Interviewer: An arginine stands out from a helical, alanine-rich patch on our target, ketosteroid isomerase from Alphaproteobacteria. Facing it is a 63-residue minibinder.

The target sequence is: MANSRSEIETKAAVERNRQALDRYASAWLAGDRAALAACYHDDFTLHYFGRNPLAGDHSGKAAALGILAEVTRRTNRRLLAIVDVMAGPERSGLLVRERFERDGKTAEVERLLAYTVRDGLLSECWVYDQDQAVVDAFLA

The starting binder is: MSFKEEIRLFFELAELKRKEGWSEEEIDQFIERYARRLLEEMGLSPAERAELEFAMAWIRYGP

Predicted complex (target, then binder):
Amino acid sequence: MANSRSEIETKAAVERNRQALDRYASAWLAGDRAALAACYHDDFTLHYFGRNPLAGDHSGKAAALGILAEVTRRTNRRLLAIVDVMAGPERSGLLVRERFERDGKTAEVERLLAYTVRDGLLSECWVYDQDQAVVDAFLA
Amino acid sequence: MSFKEEIRLFFELAELKRKEGWSEEEIDQFIERYARRLLEEMGLSPAERAELEFAMAWIRYGP
Repeated sequence: MANSRSEIETKAAVERNRQALDRYASAWLAGDRAALAACYHDDFTLHYFGRNPLAGDHSGKAAALGILAEVTRRTNRRLLAIVDVMAGPERSGLLVRERFERDGKTAEVERLLAYTVRDGLLSECWVYDQDQAVVDAFLA
Repeated sequence: MSFKEEIRLFFELAELKRKEGWSEEEIDQFIERYARRLLEEMGLSPAERAELEFAMAWIRYGP
């Protein structure tokens, strides 16, 4: 009996997190930049990895989303597919494929985007790249 | 109209124009005109100027 109340609370958290991720994925697939921006918490923090000028911890929605826009400016980054939407009670995620283009070169990259959700909005993101060296080369 | 409302409208108008088939060059010109109007007509704080700069980049490039 005690575990069933905790299980209900966990399932509800997962459902809320899934809804936030689904909303974001739908906006991204639709190319709706206004809806995308609206999915982020004002305190959003982006953890971008690698050995490139954009790597680091970027706190605050404008600063963090500015980094994502700058990745696109450098690389013409395009979403190819959202392979999977995953939701857990603590972390949720999107497995995505993206295309980078720069200086006549093109690469398709696979990324796992891990998220936390607060108040129905994305609050943190960790960008885990399958091939960090490729991403680093395009962002240099 | 408040600055917050102007930014919301900025995003919405840009999205509408893309759906109507505006080219990226036309979108860039729209971004420039809209931002210039806000800068000329409103006394924007440093924080509001930073938010406008973010909006311009996001509308232009996206995530």

How do they meet?

Designer: Every structure and outcome here is computed, with no measurement behind it. That arginine, target Arg33, hydrogen-bonds to the backbone at the end of the binder's third helix. The same helix lays aromatic side chains on the patch, while the first helix sits by target Asp32 and Ala34.

Interviewer: The first step is Arg18Val, replacing a first-helix arginine close to the like charge of target Arg33. What does it do to the strength of the complex?

Designer: It is predicted to weaken it, so the starting design remains the current lead. The binder has no reliable placement. Removing a like charge sounds helpful, and the contacts don't explain the loss.

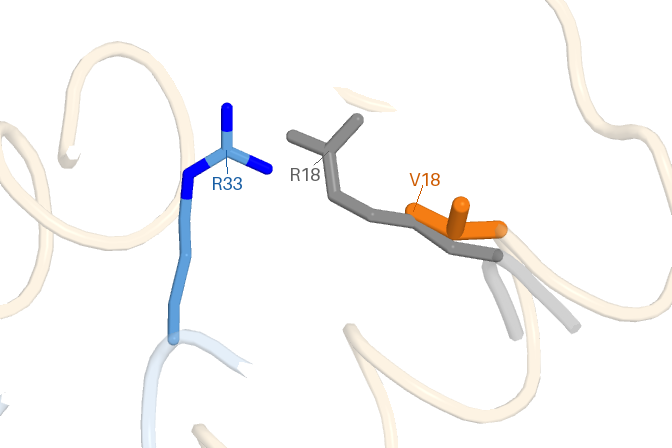
Arg18Val beside target Arg33, with the old side chain gray, the new one orange and target residues blue. These views use one predicted model apiece and draw its polar contacts as dashes; the text goes by what most predictions agree on, which may be fewer bonds.

Interviewer: Leu39, in the binder's second helix, makes no lasting target contact. Does Leu39Ile enhance binding?

Designer: No, predicted binding is about the same, and leucine stays. Isoleucine doesn't engage the target either, so this swap of similar hydrophobic residues probably matters little.

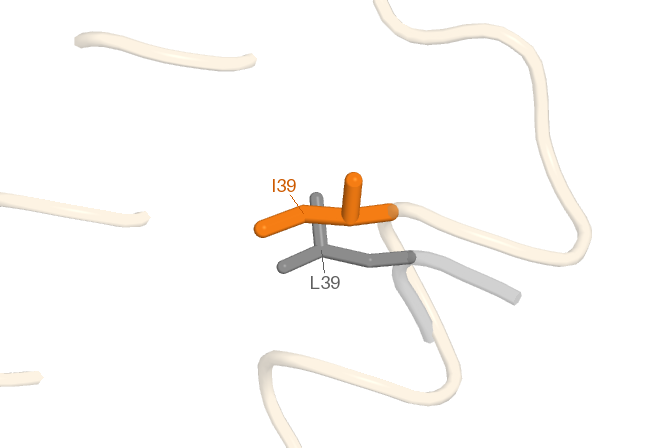
Leu39Ile, with no target residue near enough to draw.

Interviewer: Phe11Gln replaces a first-helix ring resting on target Ala34 and Ala37, and Glu20Arg reverses a charge on that helix with no steady target contact. How is binding affected?

Designer: Positively, in the prediction, and this becomes the current lead. Gln11 only grazes those alanines, and Arg20 has no steady partner. However, binder Glu15 gains contact with target Ala34 and a hydrogen bond to the target's Arg33 backbone, while binder Lys19 forms a salt bridge with target Asp32. These may explain the gain, though neither change can take the credit alone.

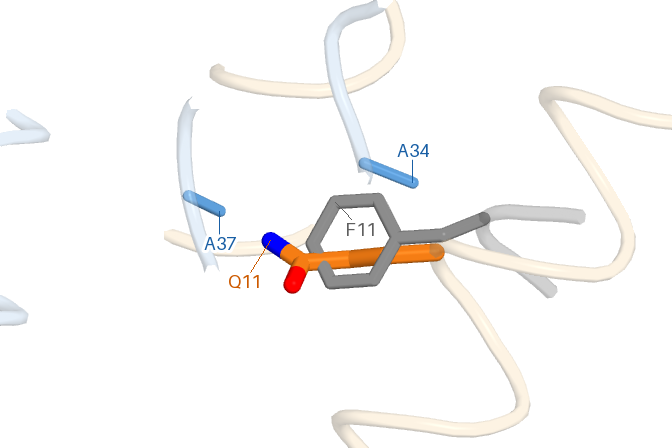
Phe11Gln with target Ala34 and Ala37.

Interviewer: Next door, binder Glu12 just brushes target Ala34. Is Glu12Lys a gain-of-affinity substitution?

Designer: No, predicted affinity falls sharply. Lysine brushes the same alanine, but the binder's far end rearranges, gaining some contacts while Pro63 loses its backbone hydrogen bond to target Thr72. Extra positive charge may be unwelcome here, though the local contacts don't show why.

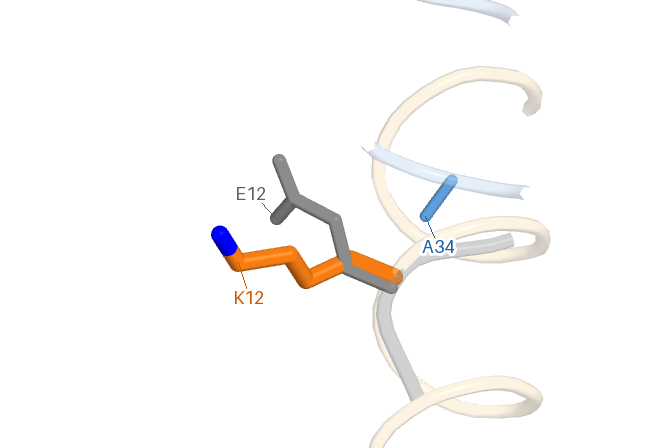
Glu12Lys with target Ala34.

Interviewer: In the third helix, Ile59 bonds through its backbone to target Arg33, and Tyr61 lies against target Ala69, Thr72 and Arg73. Tell me what Ile59Leu with Tyr61Arg does to affinity.

Designer: It lowers predicted affinity greatly, leaving no dependable bound arrangement. Trading a ring for a positive charge beside target Arg73 is a plausible cause, but the leucine could contribute.

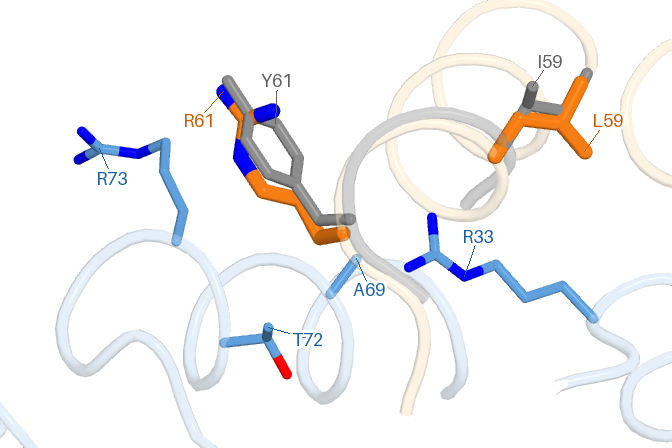
Ile59Leu and Tyr61Arg with target Arg33, Ala69, Thr72 and Arg73.

Interviewer: In the current lead, third-helix Phe54 covers target Ala62, Ala63 and Gly66. Does Phe54Leu tighten or loosen the modelled complex?

Designer: It loosens the modelled complex. Leucine reaches only target Ala62, and contacts shift elsewhere, with binder Glu15 leaving target Ala34. The branched side chain may cover this shallow surface less well while offering no polar bond in return.

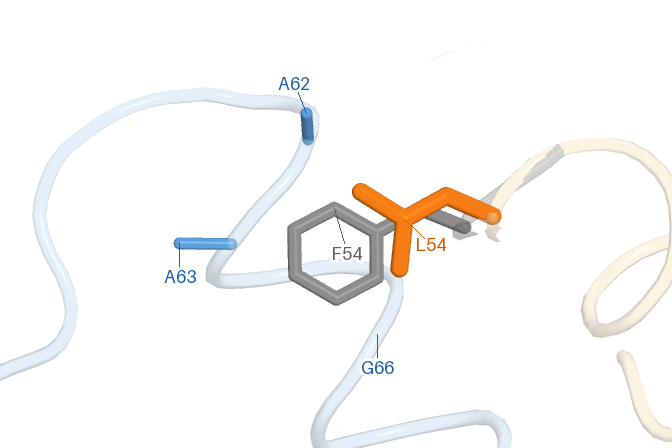
Phe54Leu with target Ala62, Ala63 and Gly66.

Interviewer: Phe54Val with Tyr61Gln replaces both that ring and the one against target Ala69, Thr72 and Arg73. What happens to the strength of the complex?

Designer: It is predicted to drop a long way, with no trustworthy placement for the binder. Losing both aromatic surfaces probably removes too much packing, although their shares can't be separated.

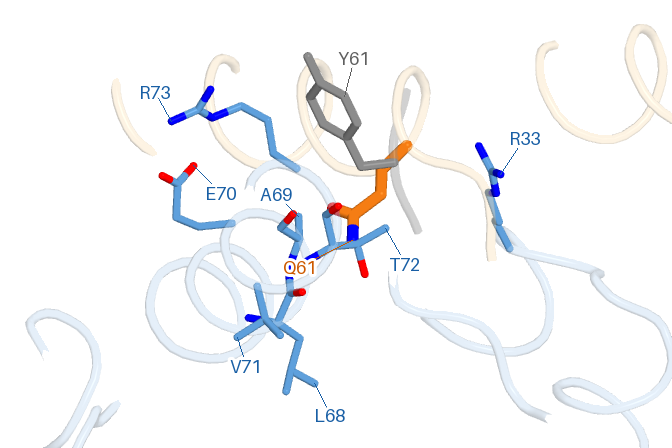
Tyr61Gln laid onto the earlier design's pose, near target residues including Ala69, Thr72 and Arg73.

Interviewer: Arg18Lys keeps the positive charge near target Arg33, and Tyr61Phe removes the hydroxyl from the ring by target Thr72. Does this variant enhance binding?

Designer: No, it greatly reduces predicted binding. Both new residues keep their neighbours, but the backbone bond to target Thr72 moves from binder Pro63 to Phe61. Binder Gly62 gains a bond to target Arg33, and binder Glu51 leaves target Ala62. The hydroxyl, arginine's broad charged tip, or both may help set the fit.

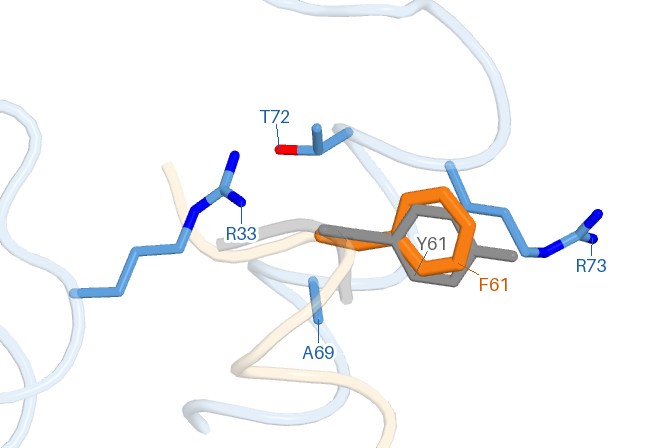
Tyr61Phe with target Arg33, Ala69, Thr72 and Arg73.

Interviewer: How is binding affected by Arg18Glu, which turns the like charge near target Arg33 into an opposite one?

Designer: Very negatively, by prediction, and no convincing pose emerges. Simple charge pairing would suggest otherwise. Since valine also loses here, arginine may play a part that its contacts don't reveal.

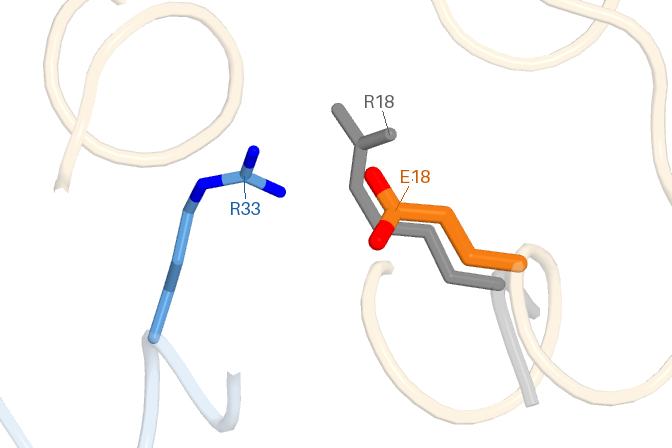
Arg18Glu with target Arg33.

Interviewer: Ala50Val changes a third-helix residue without steady target contact, and Phe54Glu replaces the ring over target Ala62, Ala63 and Gly66. Is this a gain-of-affinity pair?

Designer: Yes, predicted affinity improves, and both changes join the current lead. Glu54 still lies against target Ala62 and Gly66 and adds a hydrogen bond to the target's Ala63 backbone, although binder Trp58 loses its packing against target Arg33. Small residues leave backbone accessible, which may suit a carboxylate. Val50 stays off the target, but an indirect contribution is possible.

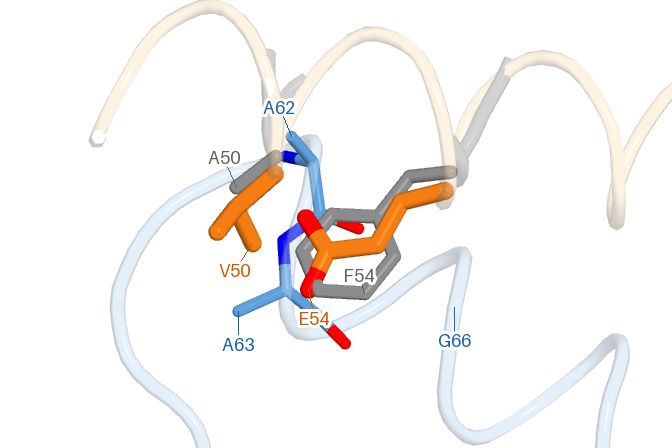
Phe54Glu and Ala50Val with target Ala62, Ala63 and Gly66.

Interviewer: Further along that helix, Ala57 grazes target Ala69, and Ile59 has its backbone bond to target Arg33. Tell me what Ala57Lys with Ile59Asp does to affinity.

Designer: It lowers computed affinity steeply, and the binder's position becomes uncertain. Charges at these formerly nonpolar positions may disturb how the helix presents its backbone to the target.

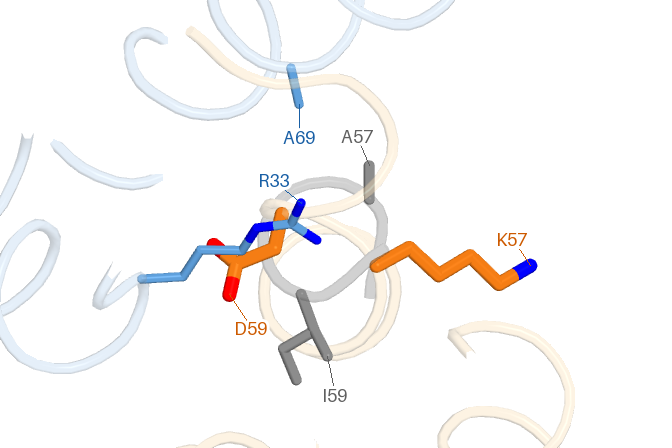
Ile59Asp and Ala57Lys laid onto the earlier design's pose, with target Arg33 and Ala69.

Interviewer: Tyr61Arg replaces the ring by target Arg73, and Gly62Trp replaces a glycine in the binder's tail that skims target Arg33, Leu68, Ala69 and Thr72. Does the pair tighten or loosen the complex?

Designer: It loosens the modelled complex severely, with no clear docking. Charge repulsion from the arginine or crowding from the tryptophan could be responsible.

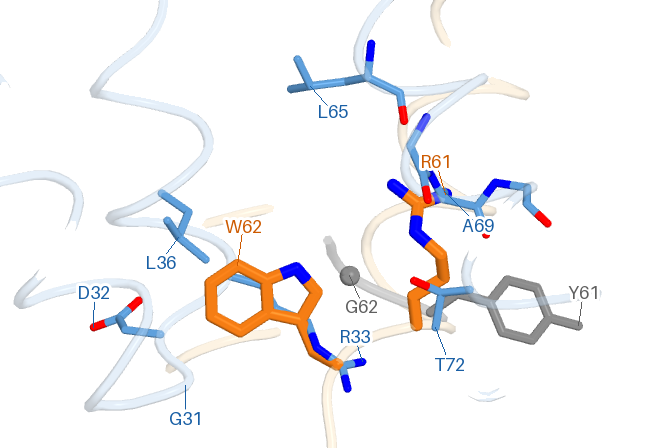
Tyr61Arg and Gly62Trp laid onto the earlier design's pose, near target residues including Arg33, Leu68, Ala69 and Thr72.

Interviewer: Lys19Arg alters the salt-bridge partner of target Asp32, while Gly62Lys replaces that lightly touching glycine. What do they do to the strength of the complex?

Designer: They are predicted to weaken it greatly, and the pose is too uncertain to read. Arginine could in principle keep the bridge, so suspicion falls on losing glycine's small size and flexibility, but this step doesn't isolate it.

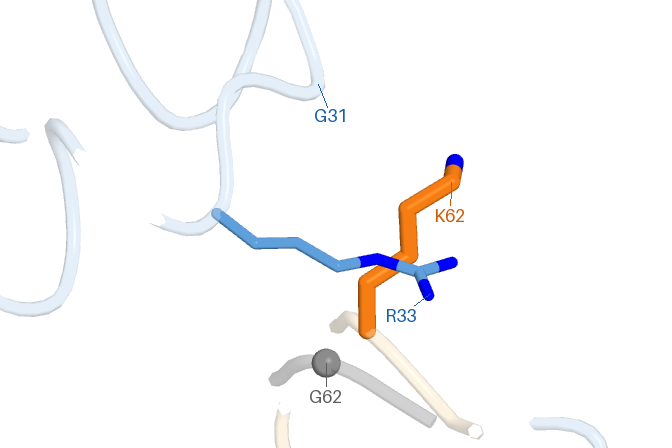
Gly62Lys laid onto the earlier design's pose, with target Gly31 and Arg33.

Interviewer: Does Tyr61Ser alone, at the contact with target Ala69, Thr72 and Arg73, enhance binding?

Designer: No, predicted binding is far poorer, without a reliable pose. Serine has a hydroxyl but lacks the ring's reach and surface, so the tyrosine's packing probably matters in its own right.

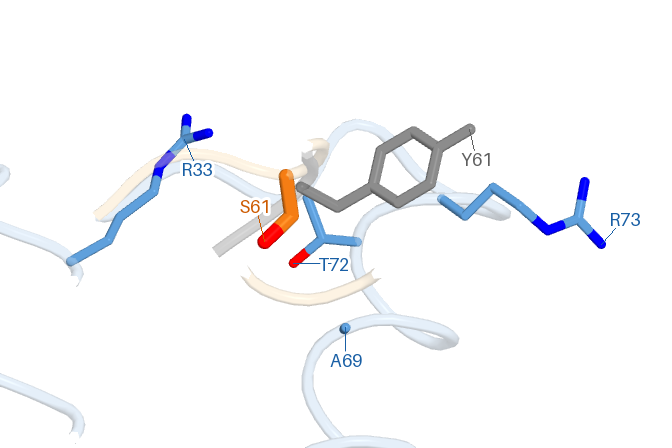
Tyr61Ser laid onto the earlier design's pose, with target Arg33, Ala69, Thr72 and Arg73.

Interviewer: Binder Ala57 and Gly62 both lightly touch the target around its Ala69. How is binding affected by Ala57Gly with Gly62Glu?

Designer: Negatively, by a wide predicted margin, and the binder finds no settled position. Glycine may destabilize the helix, while glutamate may fit poorly where the tail meets the target.

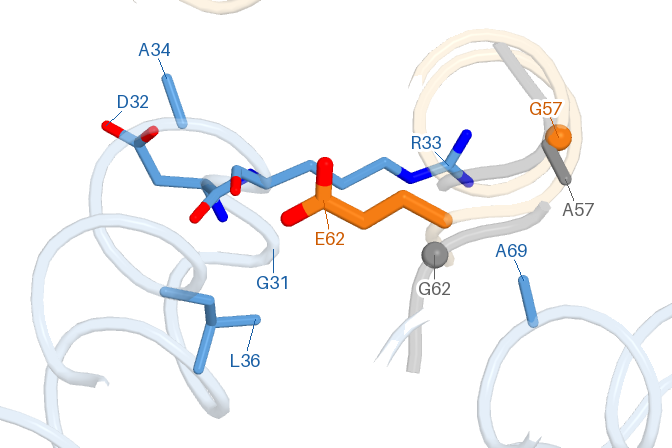
Gly62Glu and Ala57Gly laid onto the earlier design's pose, near target residues including Asp32, Arg33 and Ala69.

Interviewer: Binder Gln11 now rests on target Ala34. Is Gln11Phe, which restores the starting residue, a gain-of-affinity substitution?

Designer: Yes, computed affinity improves, making this the current lead. The ring spans target Ala34 and Ala37, whose methyl groups likely suit a hydrophobic partner, and binder Glu54 adds packing against target Ala63. This hints that Glu20Arg drove the earlier paired gain, though the rest of the binder has changed since.

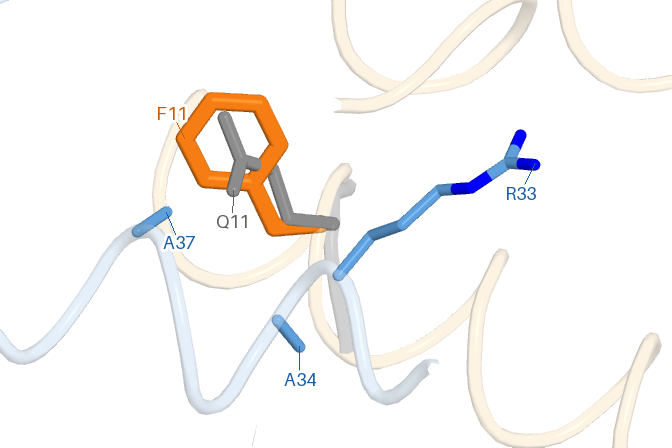
Gln11Phe with target Arg33, Ala34 and Ala37.

Interviewer: Third-helix Trp58 nestles against target Leu36, Ala37, Leu65 and Leu68 and bonds to the target's Arg33 backbone. Binder Ile59 bonds to that arginine too. Tell me what Trp58Val with Ile59Arg does to affinity.

Designer: It lowers expected affinity drastically, and no credible pose remains. Valine can reproduce neither tryptophan's broad surface nor its side-chain hydrogen bond, and the new arginine may repel target Arg33. Either could account for the loss.

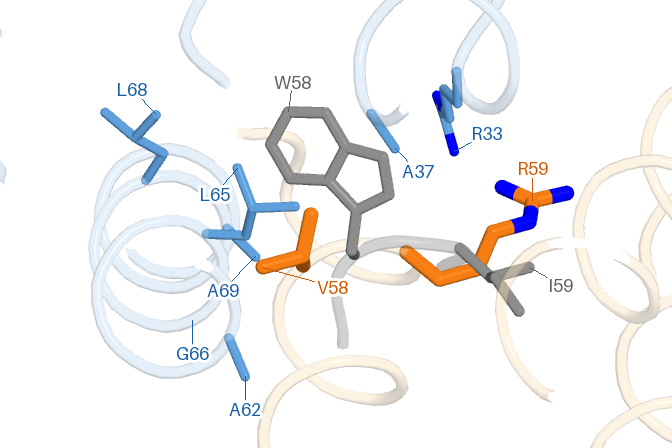
Trp58Val and Ile59Arg laid onto the earlier design's pose, near target residues including Arg33, Ala37, Leu65 and Leu68.

Interviewer: Binder Lys19 pairs with target Asp32, and binder Glu54 bonds to the target's Ala63 backbone. Does Lys19Ala with Glu54Leu tighten or loosen the complex?

Designer: It loosens the modelled complex a great deal. Ala19 has no steady target contact, and Leu54 lies against target Ala62 and Leu65 without the hydrogen bond. Binder Glu15 and Trp58 also lose some packing. The polar links probably help seat the helices, though they are removed together here.

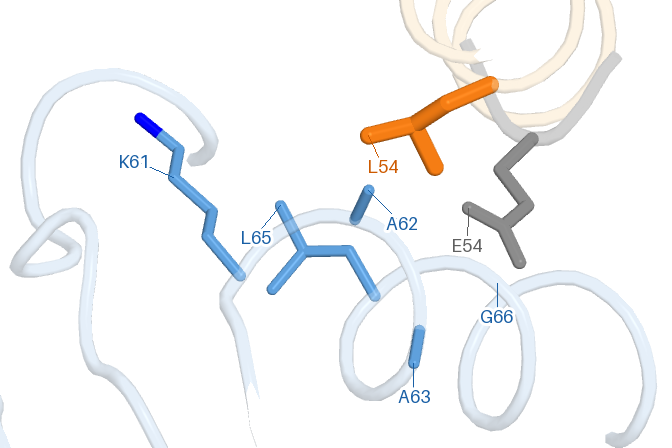
Glu54Leu with target Lys61, Ala62, Ala63, Leu65 and Gly66.

Interviewer: First-helix Glu15 touches target Ala34 and the like-charged target Asp32, and bonds to the target's Arg33 backbone. What does Glu15Asn do to the strength of the complex?

Designer: It is predicted to weaken it sharply. Asparagine keeps contact with target Ala34 and hydrogen-bonds to target Asp32, but loses the backbone bond. Amid other shifts, binder Glu54 and Pro63 lose their bonds to target Ala63 and Thr72, respectively. Glutamate's longer reach may outweigh the cost of the nearby like charge.

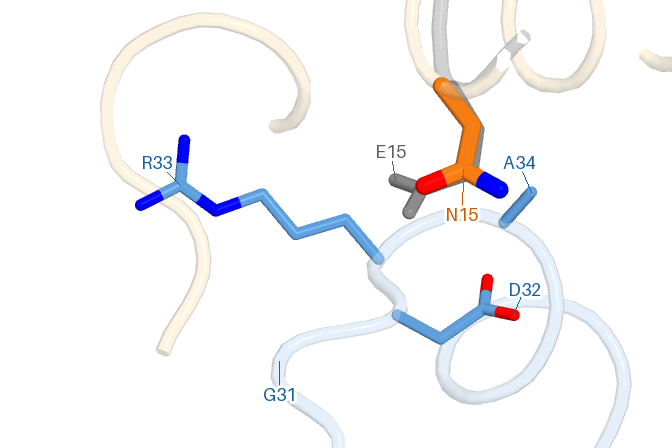
Glu15Asn with target Gly31, Asp32, Arg33 and Ala34.

Interviewer: Which design comes out best overall?

Designer: The one carrying Glu20Arg, Ala50Val and Phe54Glu, with Phe11 restored. It is predicted to be far better than the start, and its interface is modelled with confidence.

Its sequence is: MSFKEEIRLFFELAELKRKRGWSEEEIDQFIERYARRLLEEMGLSPAERVELEEAMAWIRYGP

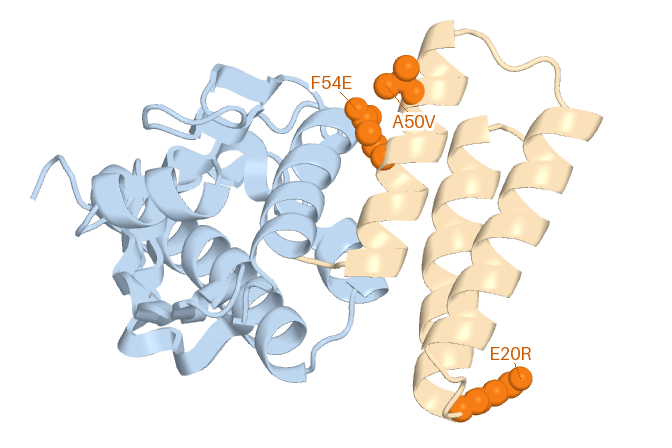
The final complex, with the target pale blue, the binder pale orange and side chains that differ from the start as orange spheres.

Interviewer: So what does this target want from a binder?

Designer: The predictions favor aromatic packing: Phe11 on target Ala34 and Ala37, Trp58 among the target's leucines, and Tyr61 against target Ala69, Thr72 and Arg73. The backbone of binder residues 59 and 60 holds target Arg33, while Pro63 rests on target Trp28 and Leu36 and bonds to target Thr72 and Arg77.

Around these, they favor glutamates at binder positions 15 and 54 that reach the target's backbone, and Lys19 opposite target Asp32. They also favor keeping the binder's Glu12 and Arg18, for reasons the contacts leave unclear.

They disfavor shrinking the binder's rings at 58 and 61, placing leucine at 54, or replacing Ala57, Ile59 or Gly62, although the evidence for positions 57 to 59 and 62 comes only from paired changes. They also warn against removing a charge merely because a like charge is nearby, since doing so at binder position 15 or 18 lowers predicted affinity.